# Reshaping an antibody interface on ribonuclease VapC46

The surface this antibody covers on VapC46, a ribonuclease from Mycobacterium tuberculosis, runs from a pair of arginine-rich helices, across an exposed loop, to a patch where short strands meet the end of another helix. The binder is an Fv, made of heavy-chain and light-chain variable domains. However plausible they look, all structures and binding effects here are computed, not measured.

Target sequence: MAAIYLDSSAIVKLAVREPESDALRRYLRTRHPRVSSALARAEVMRALLDKGESARKAGRRALAHLDLLRVDKRVLDLAGGLLPFELRTLDAIHLATAQRLGVDLGRLCTYDDRMRDAAKTLGMAVIAPS

Starting binder: VH: QVQLVQSGAEVKKPGASVKVSCKASGYTSTSGAMNWMRQAPGQGLEWMGWIFTGSGITTYADKFQGRVTFTLDTSISTAYMELSRLRSDDTAVYYCARLVQSDGDDPVEESIWGQGTLVTVSS VL: DVVMTQSPLSLPVTLGQPASISCRSSQSLEDDVFGPLLHWYLQKPGQSPQLLIYLVSKRASGVPDRFSGSGSGTDFTLKISRVEAEDVGVYYCMQELGMRLTFGQGTKLEIK

A model of the two together, with the target as the first chain:
Amino acid sequence: MAAIYLDSSAIVKLAVREPESDALRRYLRTRHPRVSSALARAEVMRALLDKGESARKAGRRALAHLDLLRVDKRVLDLAGGLLPFELRTLDAIHLATAQRLGVDLGRLCTYDDRMRDAAKTLGMAVIAPS
Amino acid sequence: QVQLVQSGAEVKKPGASVKVSCKASGYTSTSGAMNWMRQAPGQGLEWMGWIFTGSGITTYADKFQGRVTFTLDTSISTAYMELSRLRSDDTAVYYCARLVQSDGDDPVEESIWGQGTLVTVSS
Amino acid sequence: DVVMTQSPLSLPVTLGQPASISCRSSQSLEDDVFGPLLHWYLQKPGQSPQLLIYLVSKRASGVPDRFSGSGSGTDFTLKISRVEAEDVGVYYCMQELGMRLTFGQGTKLEIK
Repeated sequence: MAAIYLDSSAIVKLAVREPESDALRRYLRTRHPRVSSALARAEVMRALLDKGESARKAGRRALAHLDLLRVDKRVLDLAGGLLPFELRTLDAIHLATAQRLGVDLGRLCTYDDRMRDAAKTLGMAVIAPS
Repeated sequence: QVQLVQSGAEVKKPGASVKVSCKASGYTSTSGAMNWMRQAPGQGLEWMGWIFTGSGITTYADKFQGRVTFTLDTSISTAYMELSRLRSDDTAVYYCARLVQSDGDDPVEESIWGQGTLVTVSS
Repeated sequence: DVVMTQSPLSLPVTLGQPASISCRSSQSLEDDVFGPLLHWYLQKPGQSPQLLIYLVSKRASGVPDRFSGSGSGTDFTLKISRVEAEDVGVYYCMQELGMRLTFGQGTKLEIK
């Protein structure tokens, strides 16, 4: 089966309990491979800075379940050219990283509406378990 | 139905390298991860890492980082594992395998494993 | 790293009798984000390993219901209610943390 790519919105739901968290965990338990960008190390931990040490520890555990792909020159060049024009840089880096997987990409998992819409425009299958 | 067919047994001297092939046949799927495992005589299974068979992106187990390389030849649907600086304790049967994912409520499909490749390292 | 320890390492059983195999992890698998990702494999003589039980207790496709798995925390058990000749082989527990896999050392089941 092809990889599930998680953006930081999805990874944060693995780390902290939100309404969708149980459905997301159940969806991911048997699905391999699970991937994201190395950006997620920073994005997830910054999102949890004010949530306490228990949440930050859970964030590190969630990240440990993912293969975090490098942000290299190829990814940055792809991200710089991605449409639509409104894409934020960090979102474009996630989408470019997911594109690097090519045929290995199964679904992109996100709970961010902008990311979902941009991913669909790029022809990616999108999932948000709830 | 996908089948994984591995290259034949090899005998190597310490310090040499070995390259094991794993060819997918039947339905061609170029997506997902190909895992590599080994099993030394009288020992348990040991995971070595995996490669995405479409993109060639790799992950290596810490124990093998720096000695193992996974590569692809997509034109013949074949994955390769090369282990360098062989030692006598690298004597093992080496396996390629695809782990099959579940769709939630359905049972996990059986993993598909190659038949194994015996690599013997002796002086 | 998580270490998986199996007991017994050798298990001679009379045909038709029950068998039980223990697997212990060096740390609790309940703390994991997904709960215990613990699986059981059977390697029959001369064959590659095959998945038997996944997620502690769920039978893989085609696995007879005489096989059952249970456990929590650090302690997990595989049971065979009535051993058949085809059950001979080496049983492995396996856990995963992310994409990394760790196997127990194996339990060789034999007919005596």

Numbering is sequential along each chain and follows no antibody scheme. Each trial makes one or two swaps in the parent, meaning the best design so far, and is judged against it.

## Trial 1: Heavy-chain positions 52 and 102

The binder bearing heavy-chain F to L at position 52 and S to T at position 102 is predicted to engage the target about as tightly as the parent does. Heavy-chain F52, in CDR-H2, lies against target A3, P33, V35, L101 and D104, a largely hydrophobic patch. The smaller leucine reaches only target P33 and D104.

In CDR-H3, heavy-chain T102 adds hydrogen bonds to target T30, which the serine merely rests against, and heavy-chain D105 gains a salt bridge to target R29. Gains and losses may cancel. Neither swap is kept.

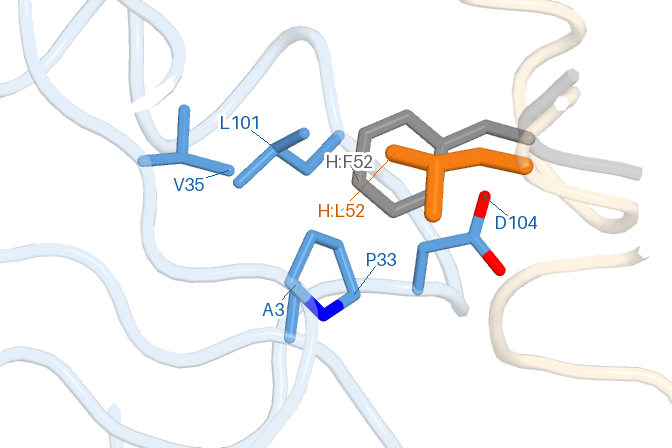
Heavy-chain F to L at position 52, with the old side chain gray, the new one orange, and target A3, P33, V35, L101 and D104 blue. Only one of the repeated predictions is pictured each time, with dashes for its possible hydrogen bonds; the discussion ignores those that don't recur across predictions.

## Trial 2: Light-chain position 96

With light-chain E to Y at position 96, the binder is expected to bind the target less readily. Both side chains at this CDR-L3 position touch and hydrogen-bond to target H32. With tyrosine, however, the antibody sits differently: heavy-chain D103 loses its salt bridge to target R31, and heavy-chain G32 its backbone hydrogen bond to target D104. Accommodating the ring may cost these contacts elsewhere. The parent stays.

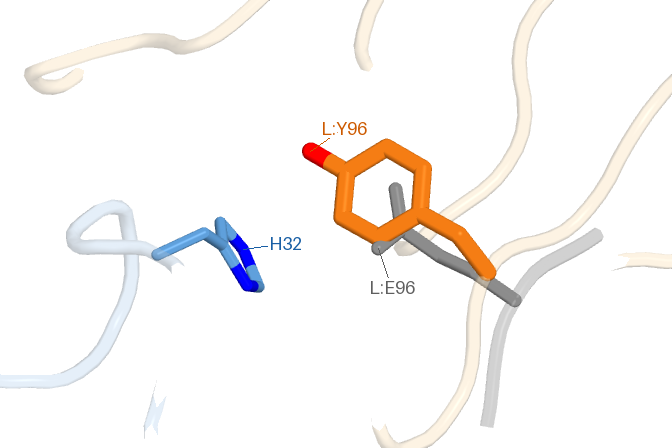
Light-chain E to Y at position 96 beside target H32, with the old binder laid onto the new pose.

## Trial 3: Light-chain positions 32 and 34

Upon swapping light-chain D to Y at position 32 and F to E at position 34, the complex is predicted to form less readily. Light-chain F34, in CDR-L1, nestles among target L14, R25, L28, R29, R34 and H65, whereas glutamate only grazes target R29. Light-chain Y32 trades the aspartate's hydrogen bond to target H65 for one to target R61, and the antibody repositions.

Despite the nearby arginines, a carboxylate probably replaces a ring poorly against leucines, although the paired swaps prevent firm blame. Both are dropped.

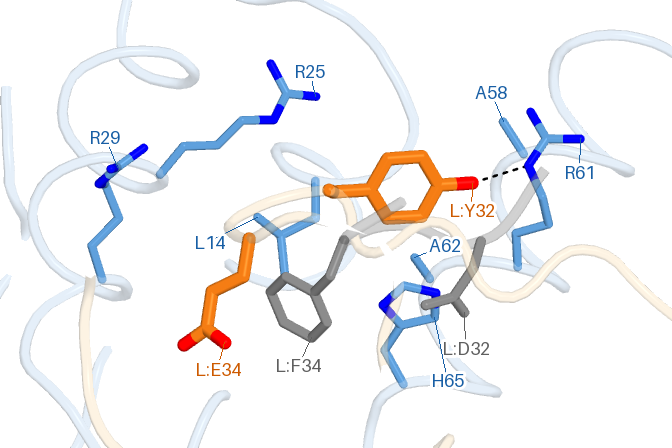
Light-chain D to Y at position 32 and F to E at position 34 near target L14, R25, R29, R61 and H65, with the old binder laid onto the new pose.

## Trial 4: Position 33 of each chain

Swapping heavy-chain A to V at position 33 and light-chain V to I at position 33 is predicted to enhance affinity over the parent. Heavy-chain V33 settles against target P33, which alanine hardly reaches. Light-chain I33 keeps the valine's contacts with target L14 and A62, and exchanges target R61 for R25 and H65. Each swap adds a little hydrophobic bulk that plausibly fills spare room, though their shares are unknown. Both carry forward.

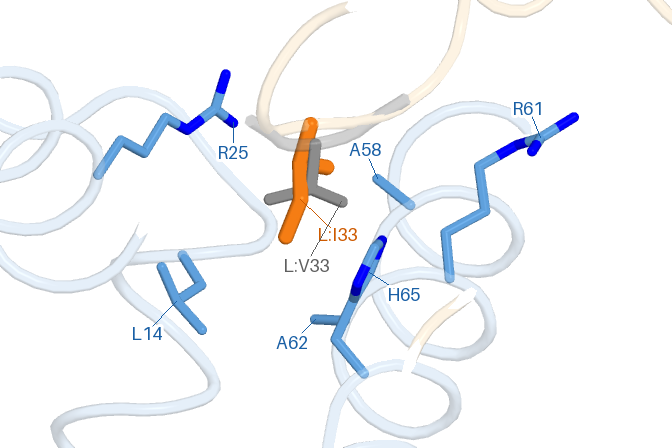
Light-chain V to I at position 33 among target L14, R25, A58, R61, A62 and H65.

## Trial 5: Heavy-chain position 103 and light-chain position 96

The short version for heavy-chain D to N at position 103 with light-chain E to T at position 96: likely no change in predicted binding. In this parent, heavy-chain D103 only brushes target M1 and R31. Asparagine leans on target R31 and hydrogen-bonds through its backbone to target T30. That may offset the shorter light-chain T96 losing the glutamate's hydrogen bond to target H32. The parent is unchanged.

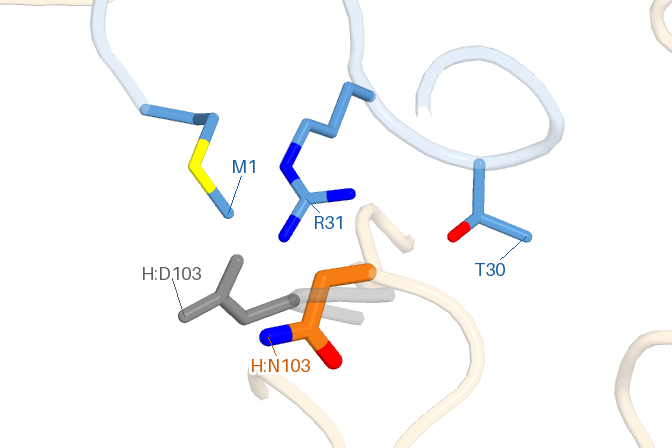
Heavy-chain D to N at position 103 near target M1, T30 and R31.

## Trial 6: Heavy-chain position 102 and light-chain position 33

The binder bearing heavy-chain S to T at position 102 and light-chain I to V at position 33 is modelled as engaging the target about as tightly as the parent. Heavy-chain T102 hydrogen-bonds to the backbone of target T30, which serine scarcely meets. The restored light-chain V33 keeps target L14 and R25 and adds target L28, but gives up target A62 and H65. The effects may balance, or both may be small. Neither swap is adopted.

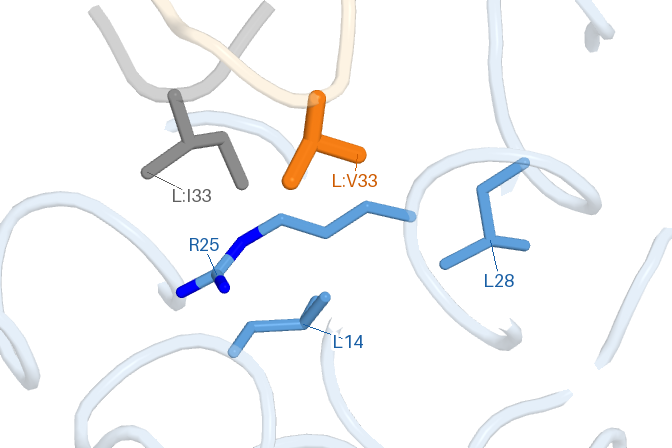
Light-chain I to V at position 33 near target L14, R25 and L28, with the old binder laid onto the new pose.

## Trial 7: Light-chain positions 32 and 96

Given light-chain D to N at position 32 and E to N at position 96, the binder is predicted to bind less readily. Light-chain N32 still touches target H65 but lacks the aspartate's hydrogen bond, while light-chain N96 lets go of target H32 altogether. Both acids were hydrogen-bonded to histidines, and losing those links together may explain the decline. The parent keeps its acids.

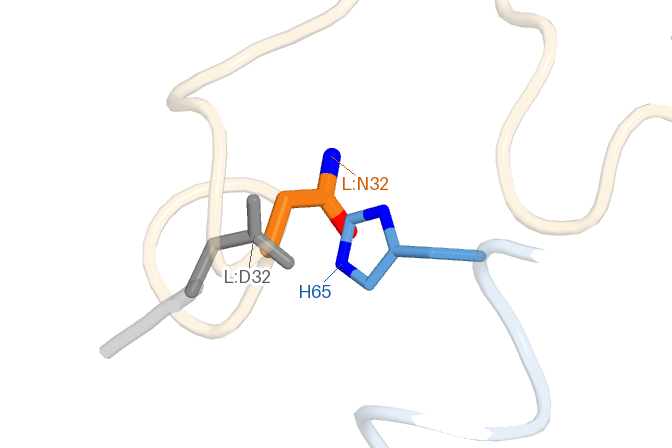
Light-chain D to N at position 32 beside target H65.

## Trial 8: Heavy-chain position 53 and light-chain position 35

Upon swapping heavy-chain T to I at position 53 and light-chain G to P at position 35, the complex is expected to form more readily. Heavy-chain position 53 only skims target D104 with either side chain. Light-chain P35 rests against target R29, whereas glycine makes no lasting contact.

Proline also restricts the backbone and could steady CDR-L1 beside light-chain F34, but its contribution is not isolated. Both swaps enter the parent.

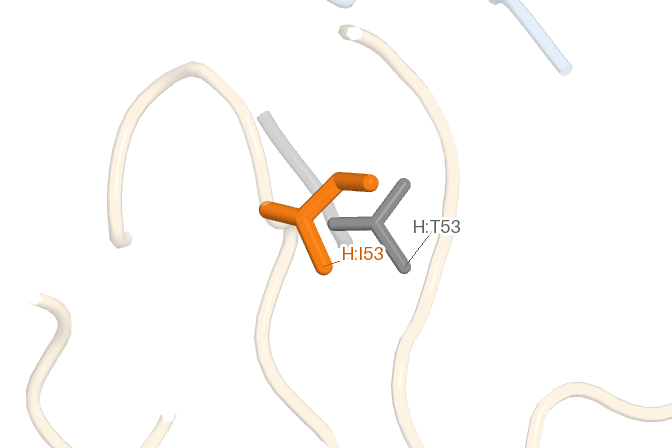
Heavy-chain T to I at position 53, with no target residue close enough to be drawn.

## Trial 9: Heavy-chain positions 102 and 108

Swapping heavy-chain S to T at position 102 and V to T at position 108 is predicted to preserve the parent's affinity. Like the serine in this parent, heavy-chain T102 hydrogen-bonds to target T30 and H32, although the latter bond no longer joins backbone to backbone. The more polar heavy-chain T108 loosens the valine's contact with target M1, while heavy-chain Q101 gains a hydrogen bond to target H32. This looks like an even trade, and the parent stands.

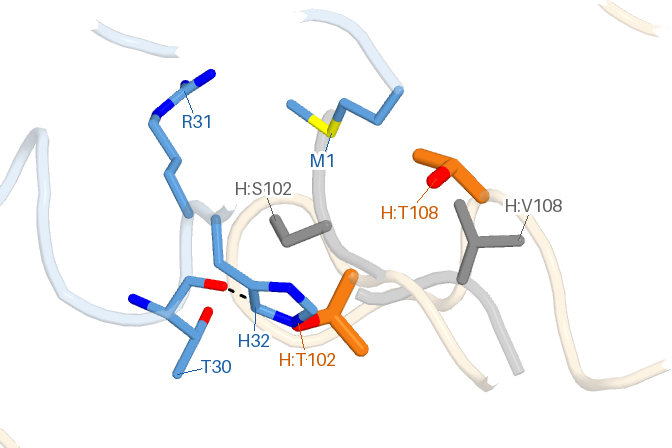
Heavy-chain S to T at position 102 and V to T at position 108 near target M1, T30, R31 and H32.

## Trial 10: Heavy-chain positions 31 and 57

The short version for heavy-chain S to W at position 31 with I to W at position 57: worse binding is predicted. Heavy-chain W31 spreads over target M1, A2, V103 and D104 but loses the serine's backbone hydrogen bond to target M1. Heavy-chain W57 keeps target R100, leaves target L101 and reaches target L69, V75 and T97.

Meanwhile, heavy-chain F52 loses target V35, and heavy-chain S102 loses its hydrogen bonds to target T30 and H32. The large rings seem to win their contacts by unsettling existing ones. Both are discarded.

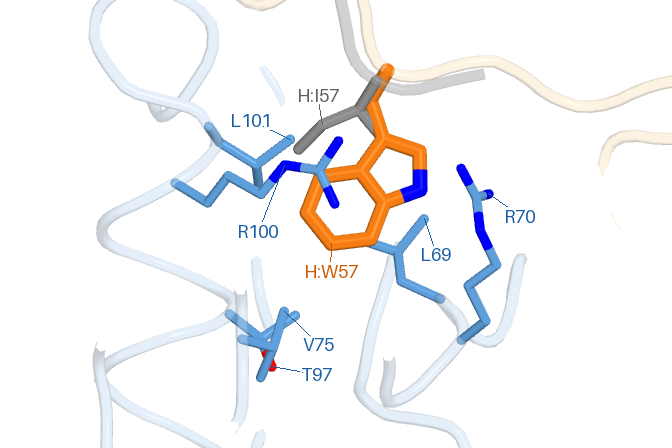
Heavy-chain I to W at position 57 among target L69, R70, V75, T97, R100 and L101.

## Trial 11: Heavy-chain position 102 and light-chain position 37

The binder bearing heavy-chain S to T at position 102 and light-chain L to M at position 37 is predicted to engage the target more tightly than the parent does. Heavy-chain T102 retains the hydrogen bond to target T30 but not the backbone bond to target H32. Light-chain M37 lies against target H32, as leucine does.

These local contacts do not explain the gain. It may arise elsewhere, since heavy-chain E109 now hydrogen-bonds to the backbone of target M1 and light-chain L55 meets target T30. The swaps carry forward as a pair.

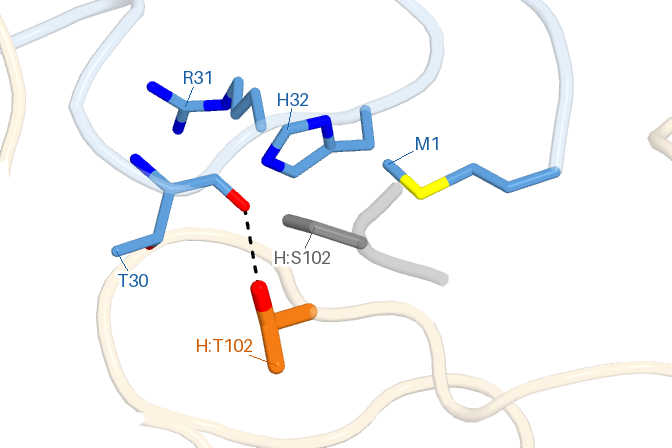
Heavy-chain S to T at position 102 near target M1, T30, R31 and H32.

## Trial 12: Light-chain position 98

With light-chain G to Q at position 98, the modelled binder now binds less readily. Glutamine preserves the glycine's backbone hydrogen bond with target A64 and also presses against that residue. Farther away, heavy-chain D105 loses a salt bridge to target R29, and heavy-chain E109 its hydrogen bond to target M1. A side chain here in CDR-L3 may strain the loop or disturb the wider fit. Glycine stays.

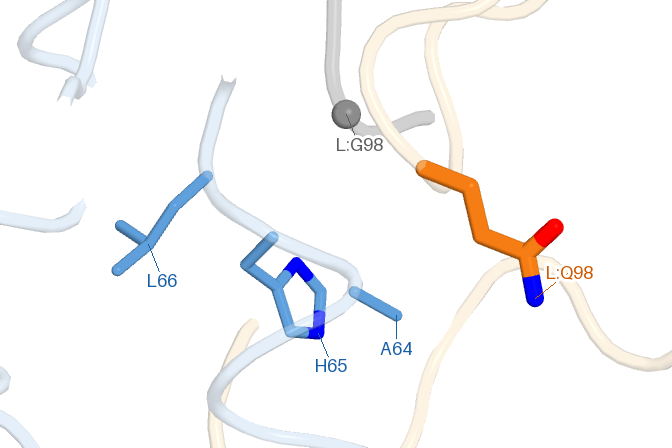
Light-chain G to Q at position 98 beside target A64, H65 and L66.

## Trial 13: Heavy-chain position 52 and light-chain position 34

Upon swapping heavy-chain F to N at position 52 and light-chain F to E at position 34, the complex is predicted to form far less readily. In the parent, heavy-chain F52 covers the patch around target P33, V35 and L101, and light-chain F34 sits against target L14, L28, R34 and H65. The variant cannot be placed reliably on the target, so its contacts are unknown. Making both rings polar presumably removes a hydrophobic anchor from each chain. The parent remains.

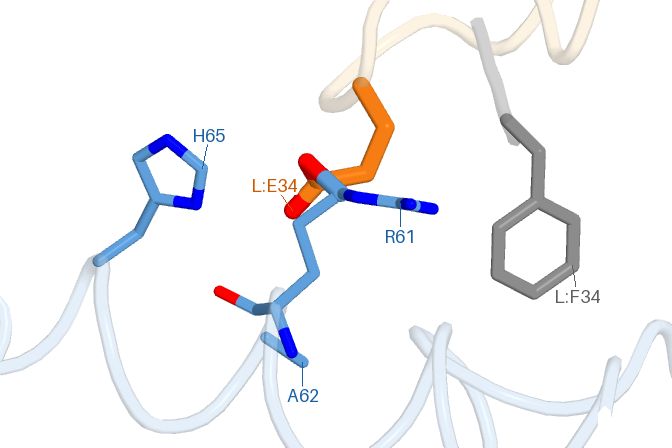
Light-chain F to E at position 34 with target R61, A62 and H65, the old binder laid onto the new pose.

## Trial 14: Heavy-chain position 52

Heavy-chain F to L at position 52, compared with the parent, is predicted to reduce affinity. Leucine holds on to target D104 but loses target A3, P33, V35 and L101. Made alone, the swap suggests that hydrophobicity is insufficient without the ring's breadth. Its cost may have been masked in trial 1 by the accompanying threonine, which this parent already has. Phenylalanine is retained.

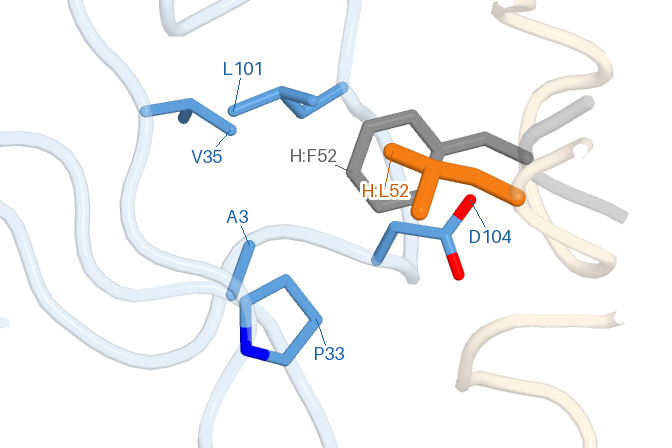
Heavy-chain F to L at position 52 with target A3, P33, V35, L101 and D104.

## Trial 15: Heavy-chain position 109

The short version for heavy-chain E to Y at position 109: slightly better binding is expected. Glutamate touches target M1 and hydrogen-bonds to its backbone, while tyrosine only grazes target H32, so direct contacts do not account for the result.

The benefit may come from CDR-H3 resettling. Heavy-chain Q101 gains a hydrogen bond to the backbone of target H32, heavy-chain P107 meets target T30, and heavy-chain D105 moves its salt bridge from target R29 to R31, although heavy-chain T102 loses its bond to target T30. Tyrosine joins the parent.

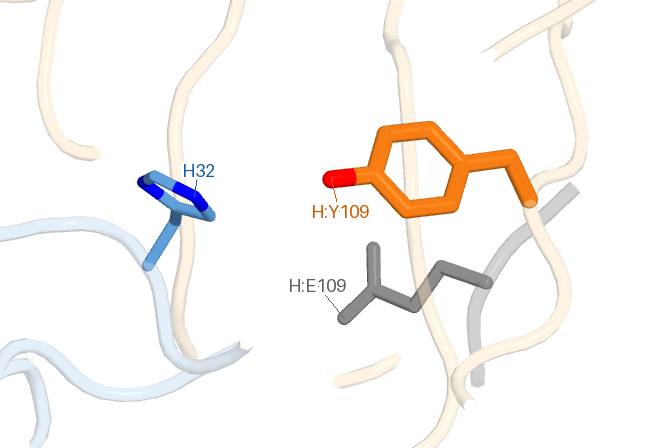
Heavy-chain E to Y at position 109 near target H32, with the old binder laid onto the new pose.

## Trial 16: Heavy-chain position 57 and light-chain position 34

Given heavy-chain I to S at position 57 and light-chain F to I at position 34, the binder is predicted to bind far less readily. In the parent, heavy-chain I57 lies against target R100 and L101, and light-chain F34 against target L14, L28, R29, R34 and H65. No trustworthy arrangement emerges for the variant. Serine probably offers too little nonpolar surface, and branched isoleucine may fit poorly where a flat ring sits, but either swap could dominate. Neither is kept.

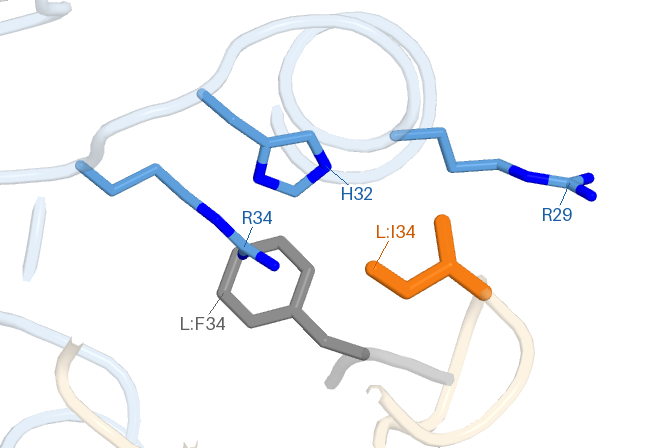
Light-chain F to I at position 34 with target R29, H32 and R34, the old binder laid onto the new pose.

## Trial 17: Heavy-chain position 52

With heavy-chain F to M at position 52, the binder is expected to bind less readily. Methionine maintains contact with target P33, L101 and D104 but misses the target's strand residues A3 and V35. Like leucine, it appears unable to cover the whole patch that the ring spans. The swap is set aside.

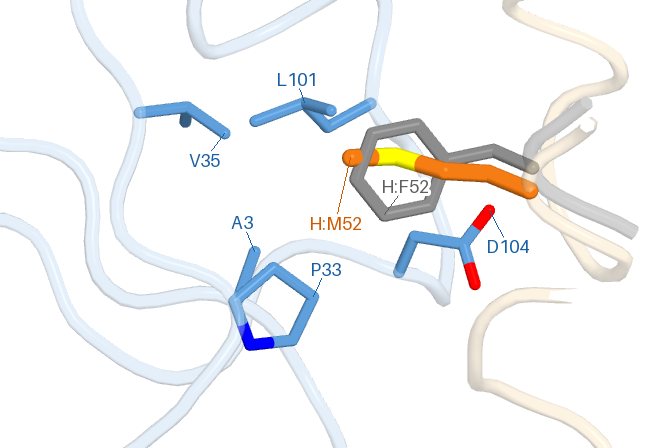
Heavy-chain F to M at position 52 with target A3, P33, V35, L101 and D104.

## What VapC46 wants from a binder

The best design comes from trial 15 and is predicted to bind far better than the start, with a confidently modelled interface. It carries heavy-chain V33, I53, T102 and Y109, together with light-chain I33, P35 and M37.

Final binder: VH: QVQLVQSGAEVKKPGASVKVSCKASGYTSTSGVMNWMRQAPGQGLEWMGWIFIGSGITTYADKFQGRVTFTLDTSISTAYMELSRLRSDDTAVYYCARLVQTDGDDPVYESIWGQGTLVTVSS VL: DVVMTQSPLSLPVTLGQPASISCRSSQSLEDDIFPPMLHWYLQKPGQSPQLLIYLVSKRASGVPDRFSGSGSGTDFTLKISRVEAEDVGVYYCMQELGMRLTFGQGTKLEIK

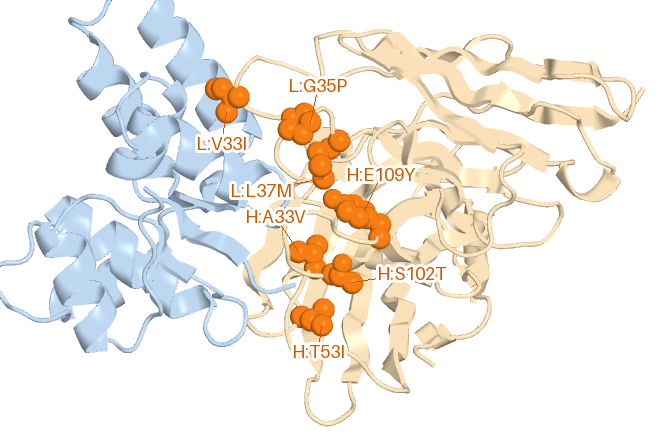
The whole final complex, with the target pale blue, the binder pale orange and the side chains that differ from the start as orange spheres.

The predictions favor an aromatic anchor on each chain: heavy-chain F52 over target A3, P33, V35 and L101, and light-chain F34 beside target L14 and L28. The evidence is firmer for the first, since the second is only ever changed alongside another position. Around them, the favored pairs of swaps bring in moderate nonpolar side chains, such as heavy-chain V33 and light-chain I33 and P35.

Polar contacts complete the modelled fit. Small heavy-chain residues G32, G54 and S55 hydrogen-bond to target D104. Acidic heavy-chain D103 and D105 pair with target R31, and light-chain D32 with target R61, while light-chain G98 bonds to the backbone of target A64.

The predictions argue against replacing the anchor rings with polar or aliphatic side chains, and against turning light-chain D32 and E96 into asparagines together. They also disfavor the bulk of light-chain Y96 or Q98, or of paired tryptophans at heavy-chain positions 31 and 57. Those swaps keep or extend their own reach while contacts elsewhere give way, so judge each swap across the whole interface.